# Exploring mutations in a minibinder against a phage protein

The target is a phage protein from Planctomycetia.

Target sequence: MSHKFPKITILAAALVLGTPLLPWNADPCETQAQYLHLTAEQMQAALLCPTDESKMFVTDCYELVARGVVPEALVLSSFNYAYQKPKNRWVYFQESLKRRCEKMGIDLAAERKKLH

Starting binder sequence: SAARKFRRLLRVVRRALGGDPEVEAIIRKYRRKVRALGGRATEDEIENAYLDLRVEVREVLQSKGYDFEEIWRELEEEVERVEEGGEEDEDEED

Predicted complex (target, then binder):
Amino acid sequence: MSHKFPKITILAAALVLGTPLLPWNADPCETQAQYLHLTAEQMQAALLCPTDESKMFVTDCYELVARGVVPEALVLSSFNYAYQKPKNRWVYFQESLKRRCEKMGIDLAAERKKLH
Amino acid sequence: SAARKFRRLLRVVRRALGGDPEVEAIIRKYRRKVRALGGRATEDEIENAYLDLRVEVREVLQSKGYDFEEIWRELEEEVERVEEGGEEDEDEED
């Protein structure tokens, strides 16, 4: 039985965050396309983060996105990849994001250190 | 060439860690997966296979108390050091 499709991806992460319906609020903010609809806590839950360190990793990623250091699209792509996994989701997320950042010349570990 | 680099990574991992039955099983799994993808494997398919391999090896090494990050870095450095001399896959079974 193939489970390649993320049949459960949308259930755990289908949340609207702080942007109520904005049908006529087409302001400049939409030019930056917000792909990350989850709060850090919601992503931690969806990834089944087992430790405070894994939770801090996710929180740090959100801060780096907010600072423009890490592209939001990389975090989203890493999450979508990891959410497909039946177990160890946080590990797949961490490794995927590290790899995607590396390809763009972003040293994720070094940037995380700067936050603290 | 992405598939070729990935097969080279599998060879390096087997040389260094293939004495462990769990790692050997992982290597055999990913050799079959890459072969099944064939010569038309996309870069995305290879990248996903790489990430899957990396995590599976990480889980085995960490379960045994090894420092995965240090070991994996050394293995990837070895992959870059091995020239693209066309080392073809030898006969291997599933």
């Amino acid at each position: 039985m193939s489970h390649k499709f993320p049949k459960i991806t949308i259930l755990a992460a289908a949340l609207v965050l702080g942007t109520p319906l904005l049908p006529w609020n087409a302001d400049p903010c939409e030019t930056q396309a917000q792909y990350l609809h989850l709060t850090a806590e919601q992503m931690q839950a969806a990834l089944l983060c087992p430790t405070d360190e894994s939770k801090m990793f996710v929180t740090d990623c959100y801060e780096l996105v907010a600072r423009g250091v890490v592209p939001e699209a990389l975090v989203l792509s890493s999450f979508n990849y990891a959410y497909q996994k039946p177990k160890n989701r946080w590990v797949y997320f961490q490794e995927s994001l590290k790899r995607r950042c590396e390809k763009m010349g972003i040293d994720l570990a070094a940037e995380r250190k700067k936050l603290h | 060439s992405a598939a070729r680099k990935f097969r080279r990574l599998l060879r390096v991992v087997r040389r260094a860690l293939g004495g462990d039955p769990e790692v050997e099983a992982i290597i055999r799994k990913y050799r079959r997966k890459v072969r099944a993808l064939g010569g038309r494997a996309t870069e995305d398919e290879i990248e996903n296979a790489y990430l899957d391999l990396r995590v599976e090896v990480r889980e085995v090494l960490q379960s045994k108390g090894y420092d995965f990050e240090e070991i994996w870095r050394e293995l990837e450095e070895e992959v870059e050091r091995v020239e693209e001399g066309g080392e073809e896959d030898e006969d291997e079974e599933d």

Every structure and outcome here is a computed prediction, and none comes from a binding experiment.

## Candidate 1

The template, meaning the best design so far, is initially the starting binder. Its N48, on helix 3, rests against target Y81. In the model, does N48→F tighten or loosen the complex?

Result: Neither; the modelled complex is about as stable, so the template stays. F48 also rests against target Y81 but finds no new partner, while binder R58 stops packing against target E95.

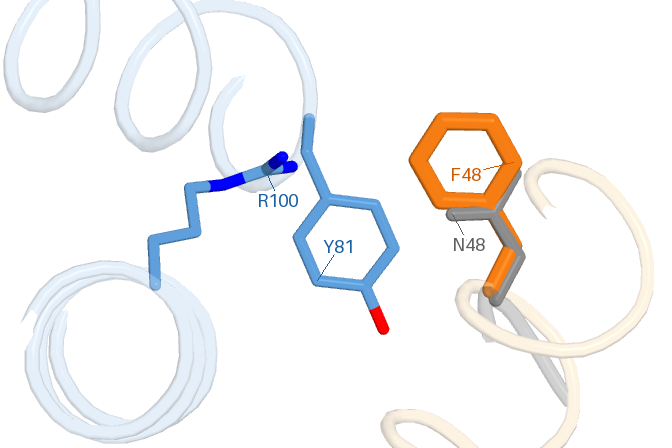
N48→F beside target Y81 and R100, with the old side chain gray, the new one orange and target residues blue. Throughout, dashed lines are the polar contacts of just the one model drawn; the discussion ignores those that don't recur across predictions.

## Candidate 2

Binder E59 (helix 3) grazes target N88 and V91, and binder F68 (helix 4) grazes target E95. Does E59→R + F68→M retain less affinity than the template?

Result: Yes, far less is predicted. The model cannot place the binder reliably, and such light original contacts do not explain why.

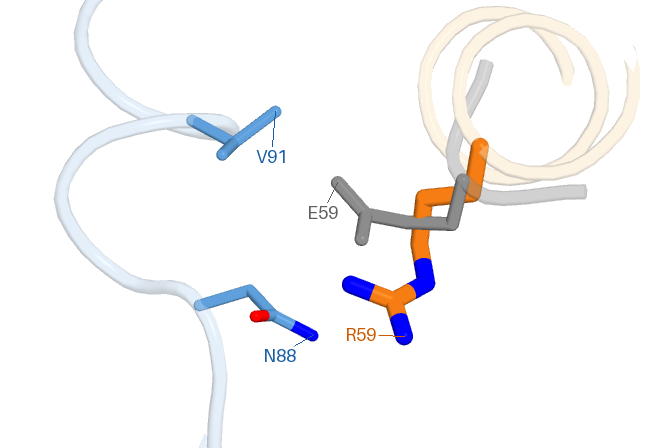
E59→R with target N88 and V91.

## Candidate 3

Binder L51 (helix 3) lies against target Y81, S96 and R99. Binder E69 (helix 4) forms a salt bridge with target K98, near the like-charged E95. What happens to binding with L51→Q + E69→K?

Result: It likely drops steeply, and no dependable pose emerges. A long polar side chain may fit poorly at 51, or lysine may repel target K98; the two effects cannot be separated.

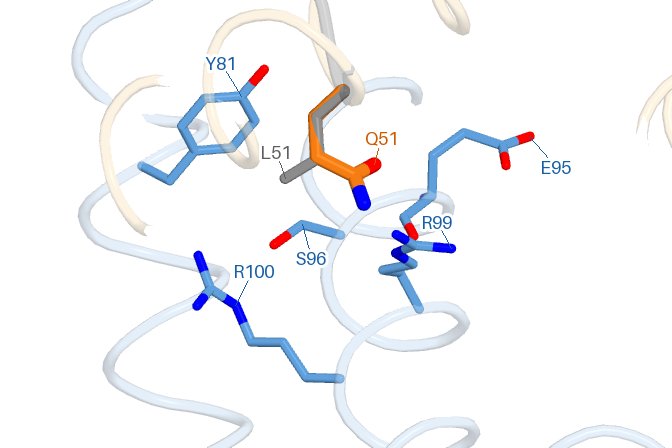
L51→Q, overlaid on the template's pose, with target Y81, E95, S96, R99 and R100.

## Candidate 4

Binder V55 (helix 3) nestles against target V91, Y92 and E95, while binder E59 skims target N88 and V91. Does V55→E + E59→Q tighten or loosen the modelled complex?

Result: It loosens the predicted complex greatly, leaving the binder's position uncertain. One plausible cause is an acid placed on a largely nonpolar patch beside target E95, though the second mutation may contribute.

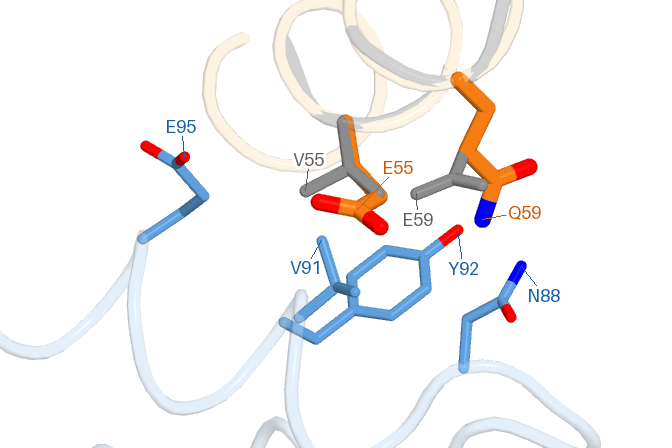
V55→E + E59→Q, overlaid on the template's pose, with target N88, V91, Y92 and E95.

## Candidate 5

Binder R58 (helix 3) lies along target V91 and E95, forming a salt bridge with the latter. Does R58→H retain less affinity than the template?

Result: Yes, it is predicted to retain less. H58 makes only a hydrogen bond to target E95. Shorter and mostly uncharged, histidine probably replaces neither arginine's reach nor its attraction to the acid.

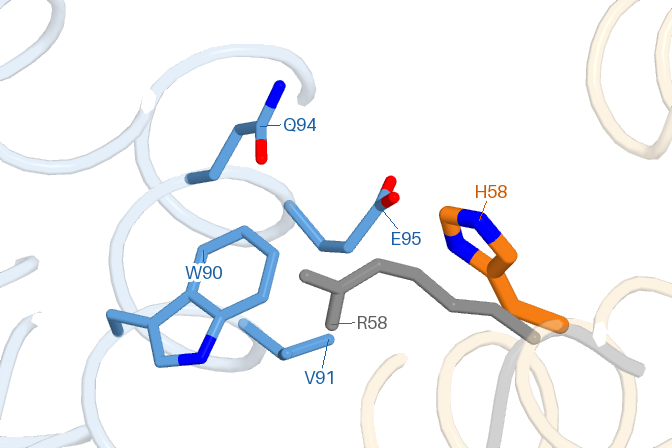
R58→H with target W90, V91, Q94 and E95.

## Candidate 6

Binder E47 (helix 3) leans on target R99 and forms salt bridges with both R99 and K103. Binder E59 brushes target N88 and V91. What happens to binding with E47→Y + E59→W?

Result: It likely falls sharply, and the model settles on no clear arrangement. Tyrosine cannot supply those salt bridges, which may explain the loss, although the bulky tryptophan could also matter.

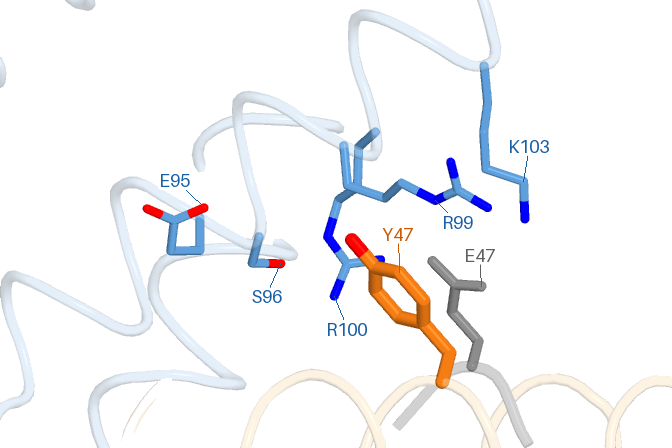
E47→Y with target E95, S96, R99, R100 and K103.

## Candidate 7

Binder N48 sits against target Y81, and binder F68 just reaches target E95. In the model, does N48→D + F68→K tighten or loosen the complex?

Result: It loosens the modelled complex. D48 scarcely meets target Y81, and K68 has no lasting partner. The binder shifts: its R54 approaches target R99, and its R58 leaves target V91 and nears target K98. Repulsion between these positive charges may add to the cost of the lost packing.

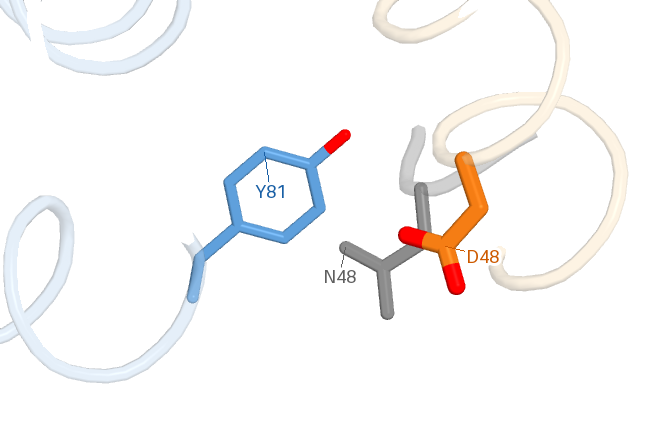
N48→D with target Y81.

## Candidate 8

Binder V55 fits against target V91, Y92 and E95. Does V55→R retain less affinity than the template?

Result: Yes, predicted affinity is much lower, with no trustworthy pose. Arginine could in principle pair with target E95, but this patch seems to need a compact, nonpolar side chain.

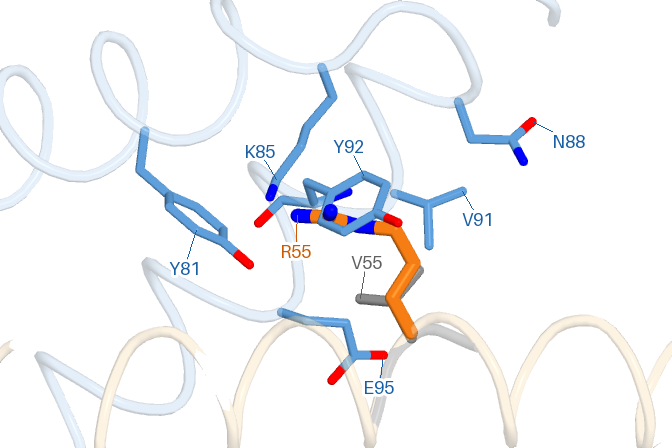
V55→R, overlaid on the template's pose, with target Y81, K85, N88, V91, Y92 and E95.

## Candidate 9

Binder E47 pairs its negative charge with target R99 and K103. What happens to binding with E47→R?

Result: It likely goes down. R47 makes no stable contact, and the binder docks differently. Reversing the charge presumably turns attraction to this basic patch into repulsion.

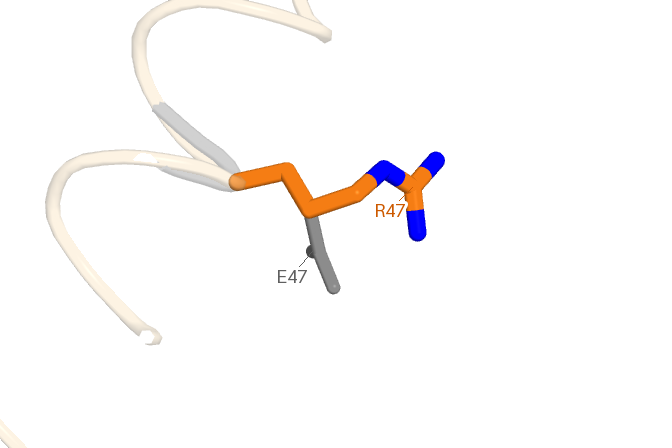
E47→R, with the old binder overlaid on the new pose and no target residue near enough to draw.

## Candidate 10

Binder E47 bridges target R99 and K103, while binder F68 lightly touches target E95. Does E47→Q + F68→N tighten or loosen the modelled complex?

Result: It loosens the predicted complex severely, and the binder has no reliable placement. Glutamine has glutamate's shape without its charge, again suggesting that the acid matters, though F68→N may share the blame.

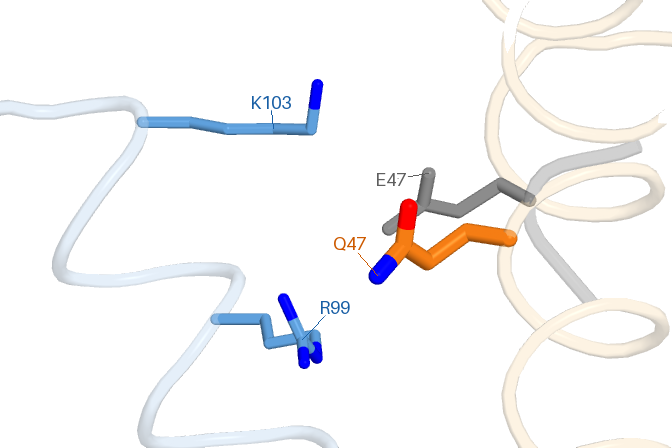
E47→Q with target R99 and K103.

## Candidate 11

Binder D44 (helix 3) has no consistent partner, while binder L51 lies against target Y81, S96 and R99. Does D44→E + L51→T retain less affinity than the template?

Result: No, it is predicted to hold more, and it becomes the template. T51 packs against target Y81 and E95, while E44 remains unengaged. Binder E47 now presses against target K103, and binder N48 hydrogen-bonds to target R100. Binder R58 leaves target V91, and binder E69 parts from target E95 and K98. The smaller threonine may let helix 3 settle more snugly, but neither mutation is tested alone.

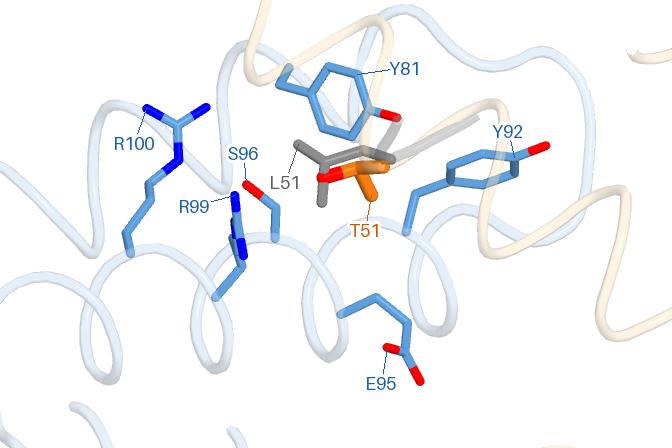
L51→T with target Y81, Y92, E95, S96, R99 and R100.

## Candidate 12

In the new template, binder V55 still meets target V91, Y92 and E95. What happens to binding with V55→S?

Result: It likely plunges, and the model finds no convincing pose. Serine is probably too small and polar to cover the surface that valine buries.

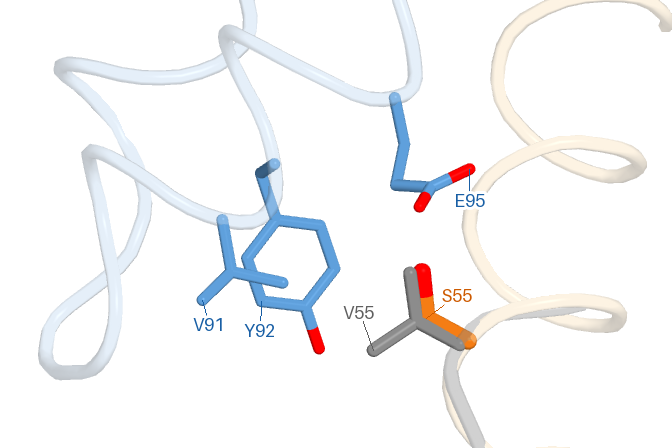
V55→S, overlaid on the template's pose, with target V91, Y92 and E95.

## Candidate 13

Binder E43, early in helix 3, forms a salt bridge with target K103. In the model, does E43→K tighten or loosen the complex?

Result: Neither; predicted binding is essentially unchanged, and the template stays. K43 has no regular contact with the target. The bridge seems dispensable, perhaps because binder E47 also pairs with that lysine.

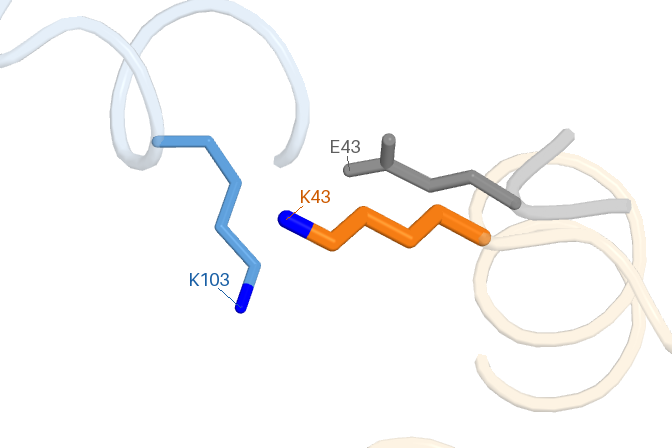
E43→K with target K103.

## Candidate 14

Binder Y50 (helix 3) rests on target R99. Does Y50→L retain less affinity than the template?

Result: Yes, its computed affinity is lower. L50 still rests on target R99, so the contacts alone do not explain the decline. An aromatic ring may suit arginine's flat, charged end better than leucine does.

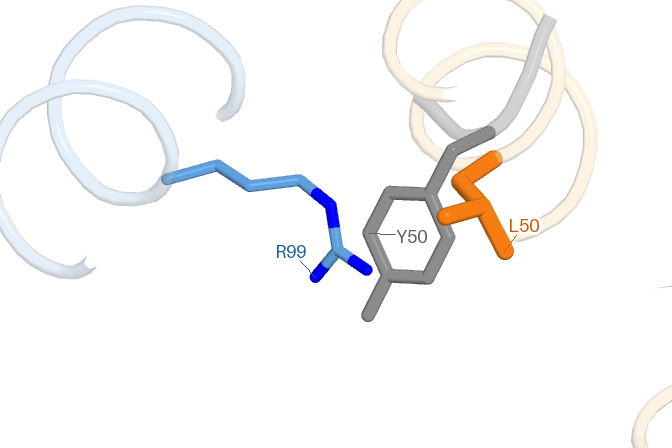
Y50→L with target R99.

## Candidate 15

Binder L37 (helix 2) makes no sustained target contact, while binder E47 pairs with target R99 and K103 and packs against the latter. What happens to binding with L37→A + E47→D?

Result: It likely goes up, and both mutations join the template. D47 keeps the same contacts and A37 gains none, so the cause is unclear. The shorter acid may hold its salt bridges with less freedom of movement, or alanine may adjust the binder's own packing.

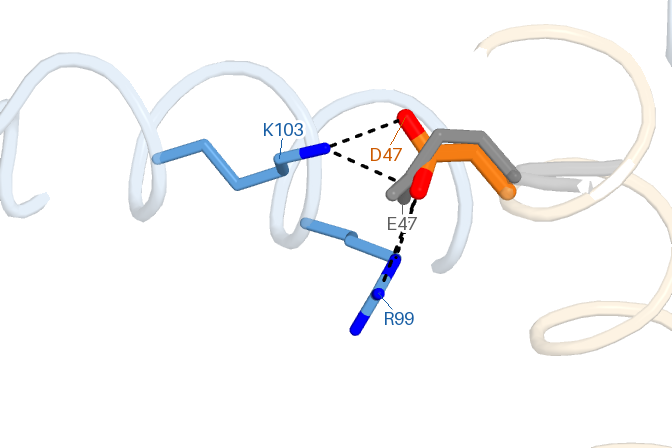
E47→D with target R99 and K103.

## Candidate 16

Binder N48 touches target Y81 and hydrogen-bonds to target R100. Binder R58 packs against target E95 and pairs with its charge. Does N48→M + R58→K tighten or loosen the modelled complex?

Result: It loosens the predicted complex. M48 keeps target Y81 but loses the hydrogen bond, and K58 keeps the salt bridge but loses the packing. Binder E69 also nears the like-charged target E95. Any of these could contribute.

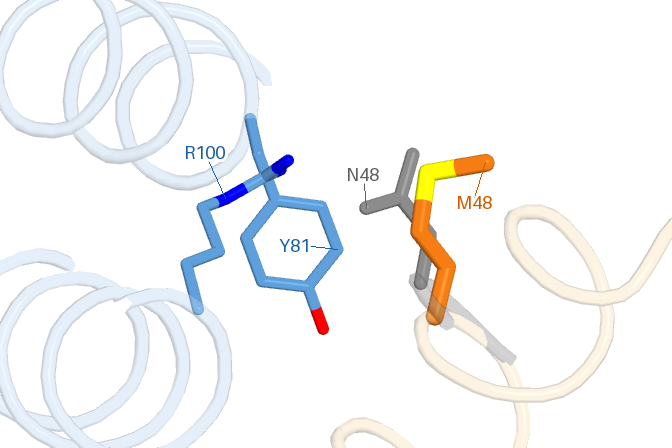
N48→M with target Y81 and R100.

## Candidate 17

Binder N48 still lies against target Y81, with its hydrogen bond to target R100. Does N48→F retain less affinity than the current template?

Result: No, it is expected to hold more, and it becomes the template. The binder shifts, and F48 packs against target S77, S78, Y81, S96 and R100, with a backbone hydrogen bond to Y81. Binder D47 also gains packing against target R100.

The same mutation makes little difference in candidate 1. The mutations adopted since then, possibly including the smaller neighbor at 51, seem to let the ring reach a wider pocket.

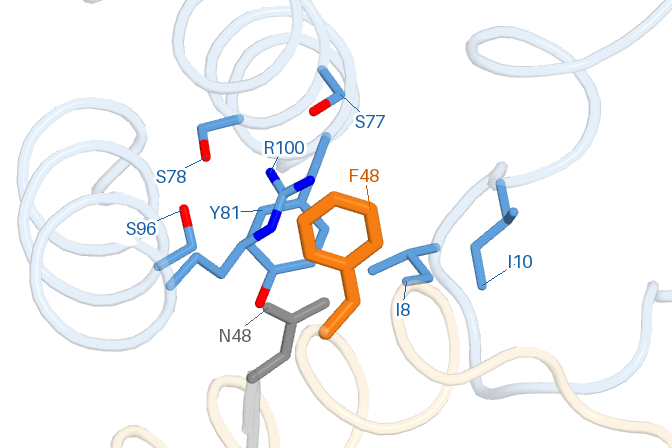
N48→F with target I8, I10, S77, S78, Y81, S96 and R100.

## Candidate 18

Binder Y50 leans on target R99, and binder R58 forms a salt bridge with target E95. What happens to binding with Y50→E + R58→Y?

Result: It likely goes down. In a shifted pose, E50 pairs with target K103 and binder E44 hydrogen-bonds to target S77, but Y58 finds no stable partner. Salt bridges from binder E43 to target K103 and from binder D47 to target R99 also disappear. The new polar contacts apparently fail to repay these losses.

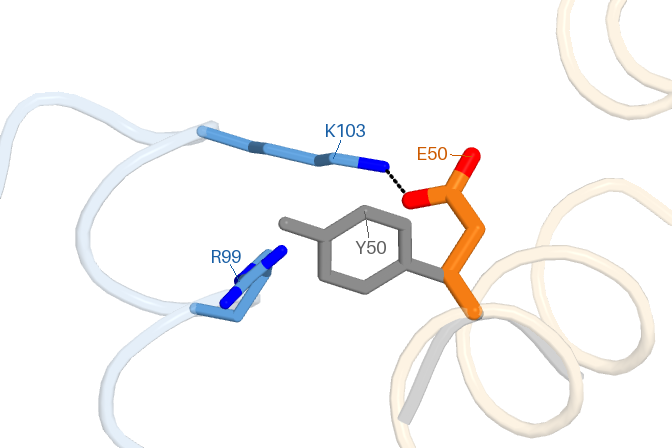
Y50→E with target R99 and K103.

## Candidate 19

Binder K33 (helix 2) has no persistent target contact, and binder V55 sits against target V91 and Y92. In the model, does K33→L + V55→I tighten or loosen the complex?

Result: Neither; modelled binding is about the same, and the template stays. L33 remains unengaged, while I55 keeps valine's partners and adds target E95. The patch seems to accept a slightly larger branched, nonpolar residue.

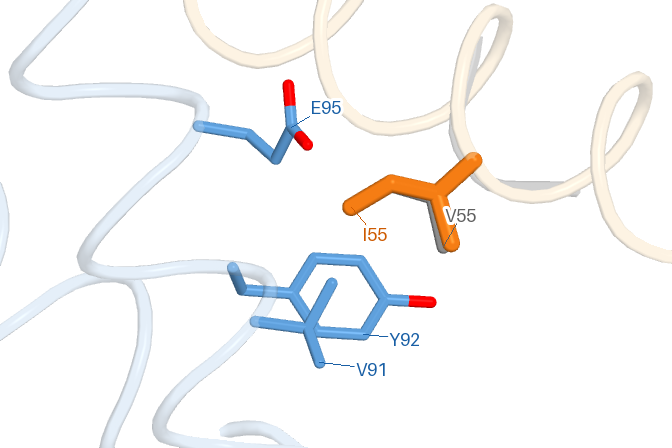
V55→I with target V91, Y92 and E95.

## The final design

The best design is candidate 17, carrying L37→A + D44→E + E47→D + N48→F + L51→T. It is predicted to bind far better than the starting binder, and its interface is modelled with confidence.

Final sequence: SAARKFRRLLRVVRRALGGDPEVEAIIRKYRRKVRAAGGRATEEEIDFAYTDLRVEVREVLQSKGYDFEEIWRELEEEVERVEEGGEEDEDEED

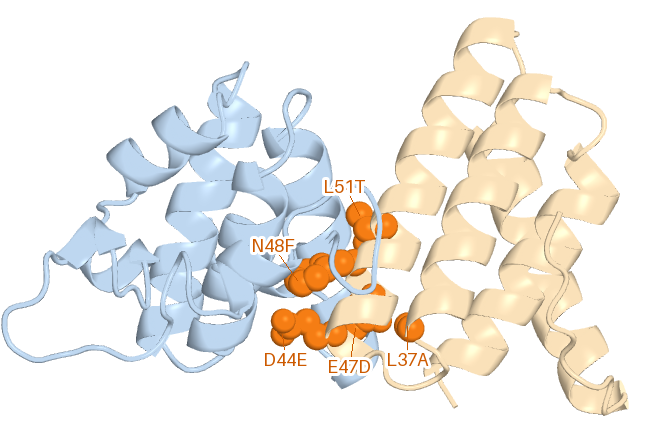
The final complex, with the target pale blue, the binder pale orange and side chains that differ from the start as orange spheres.

## What this target wants from a binder

The predictions favor an interface carried by binder helix 3, with close packing in the middle and matching charges at either end. In the middle, they favor F48 in the pocket around target Y81, once the other adopted mutations, including the compact T51, are present. They also favor aromatic Y50 against target R99, and valine or isoleucine at 55 against target V91 and Y92.

At one end, binder position 47 does best with an acid facing target R99 and K103. At the other, position 58 does best with arginine facing target E95. Binder D52 engages target Y81 and K85, and binder R54 pairs with target E95, but neither is tested by mutation.

The predictions argue against removing the negative charge at 47, placing a polar or charged residue at 55, or making the replacements tried for Y50 and R58. The salt bridge at 43 appears optional.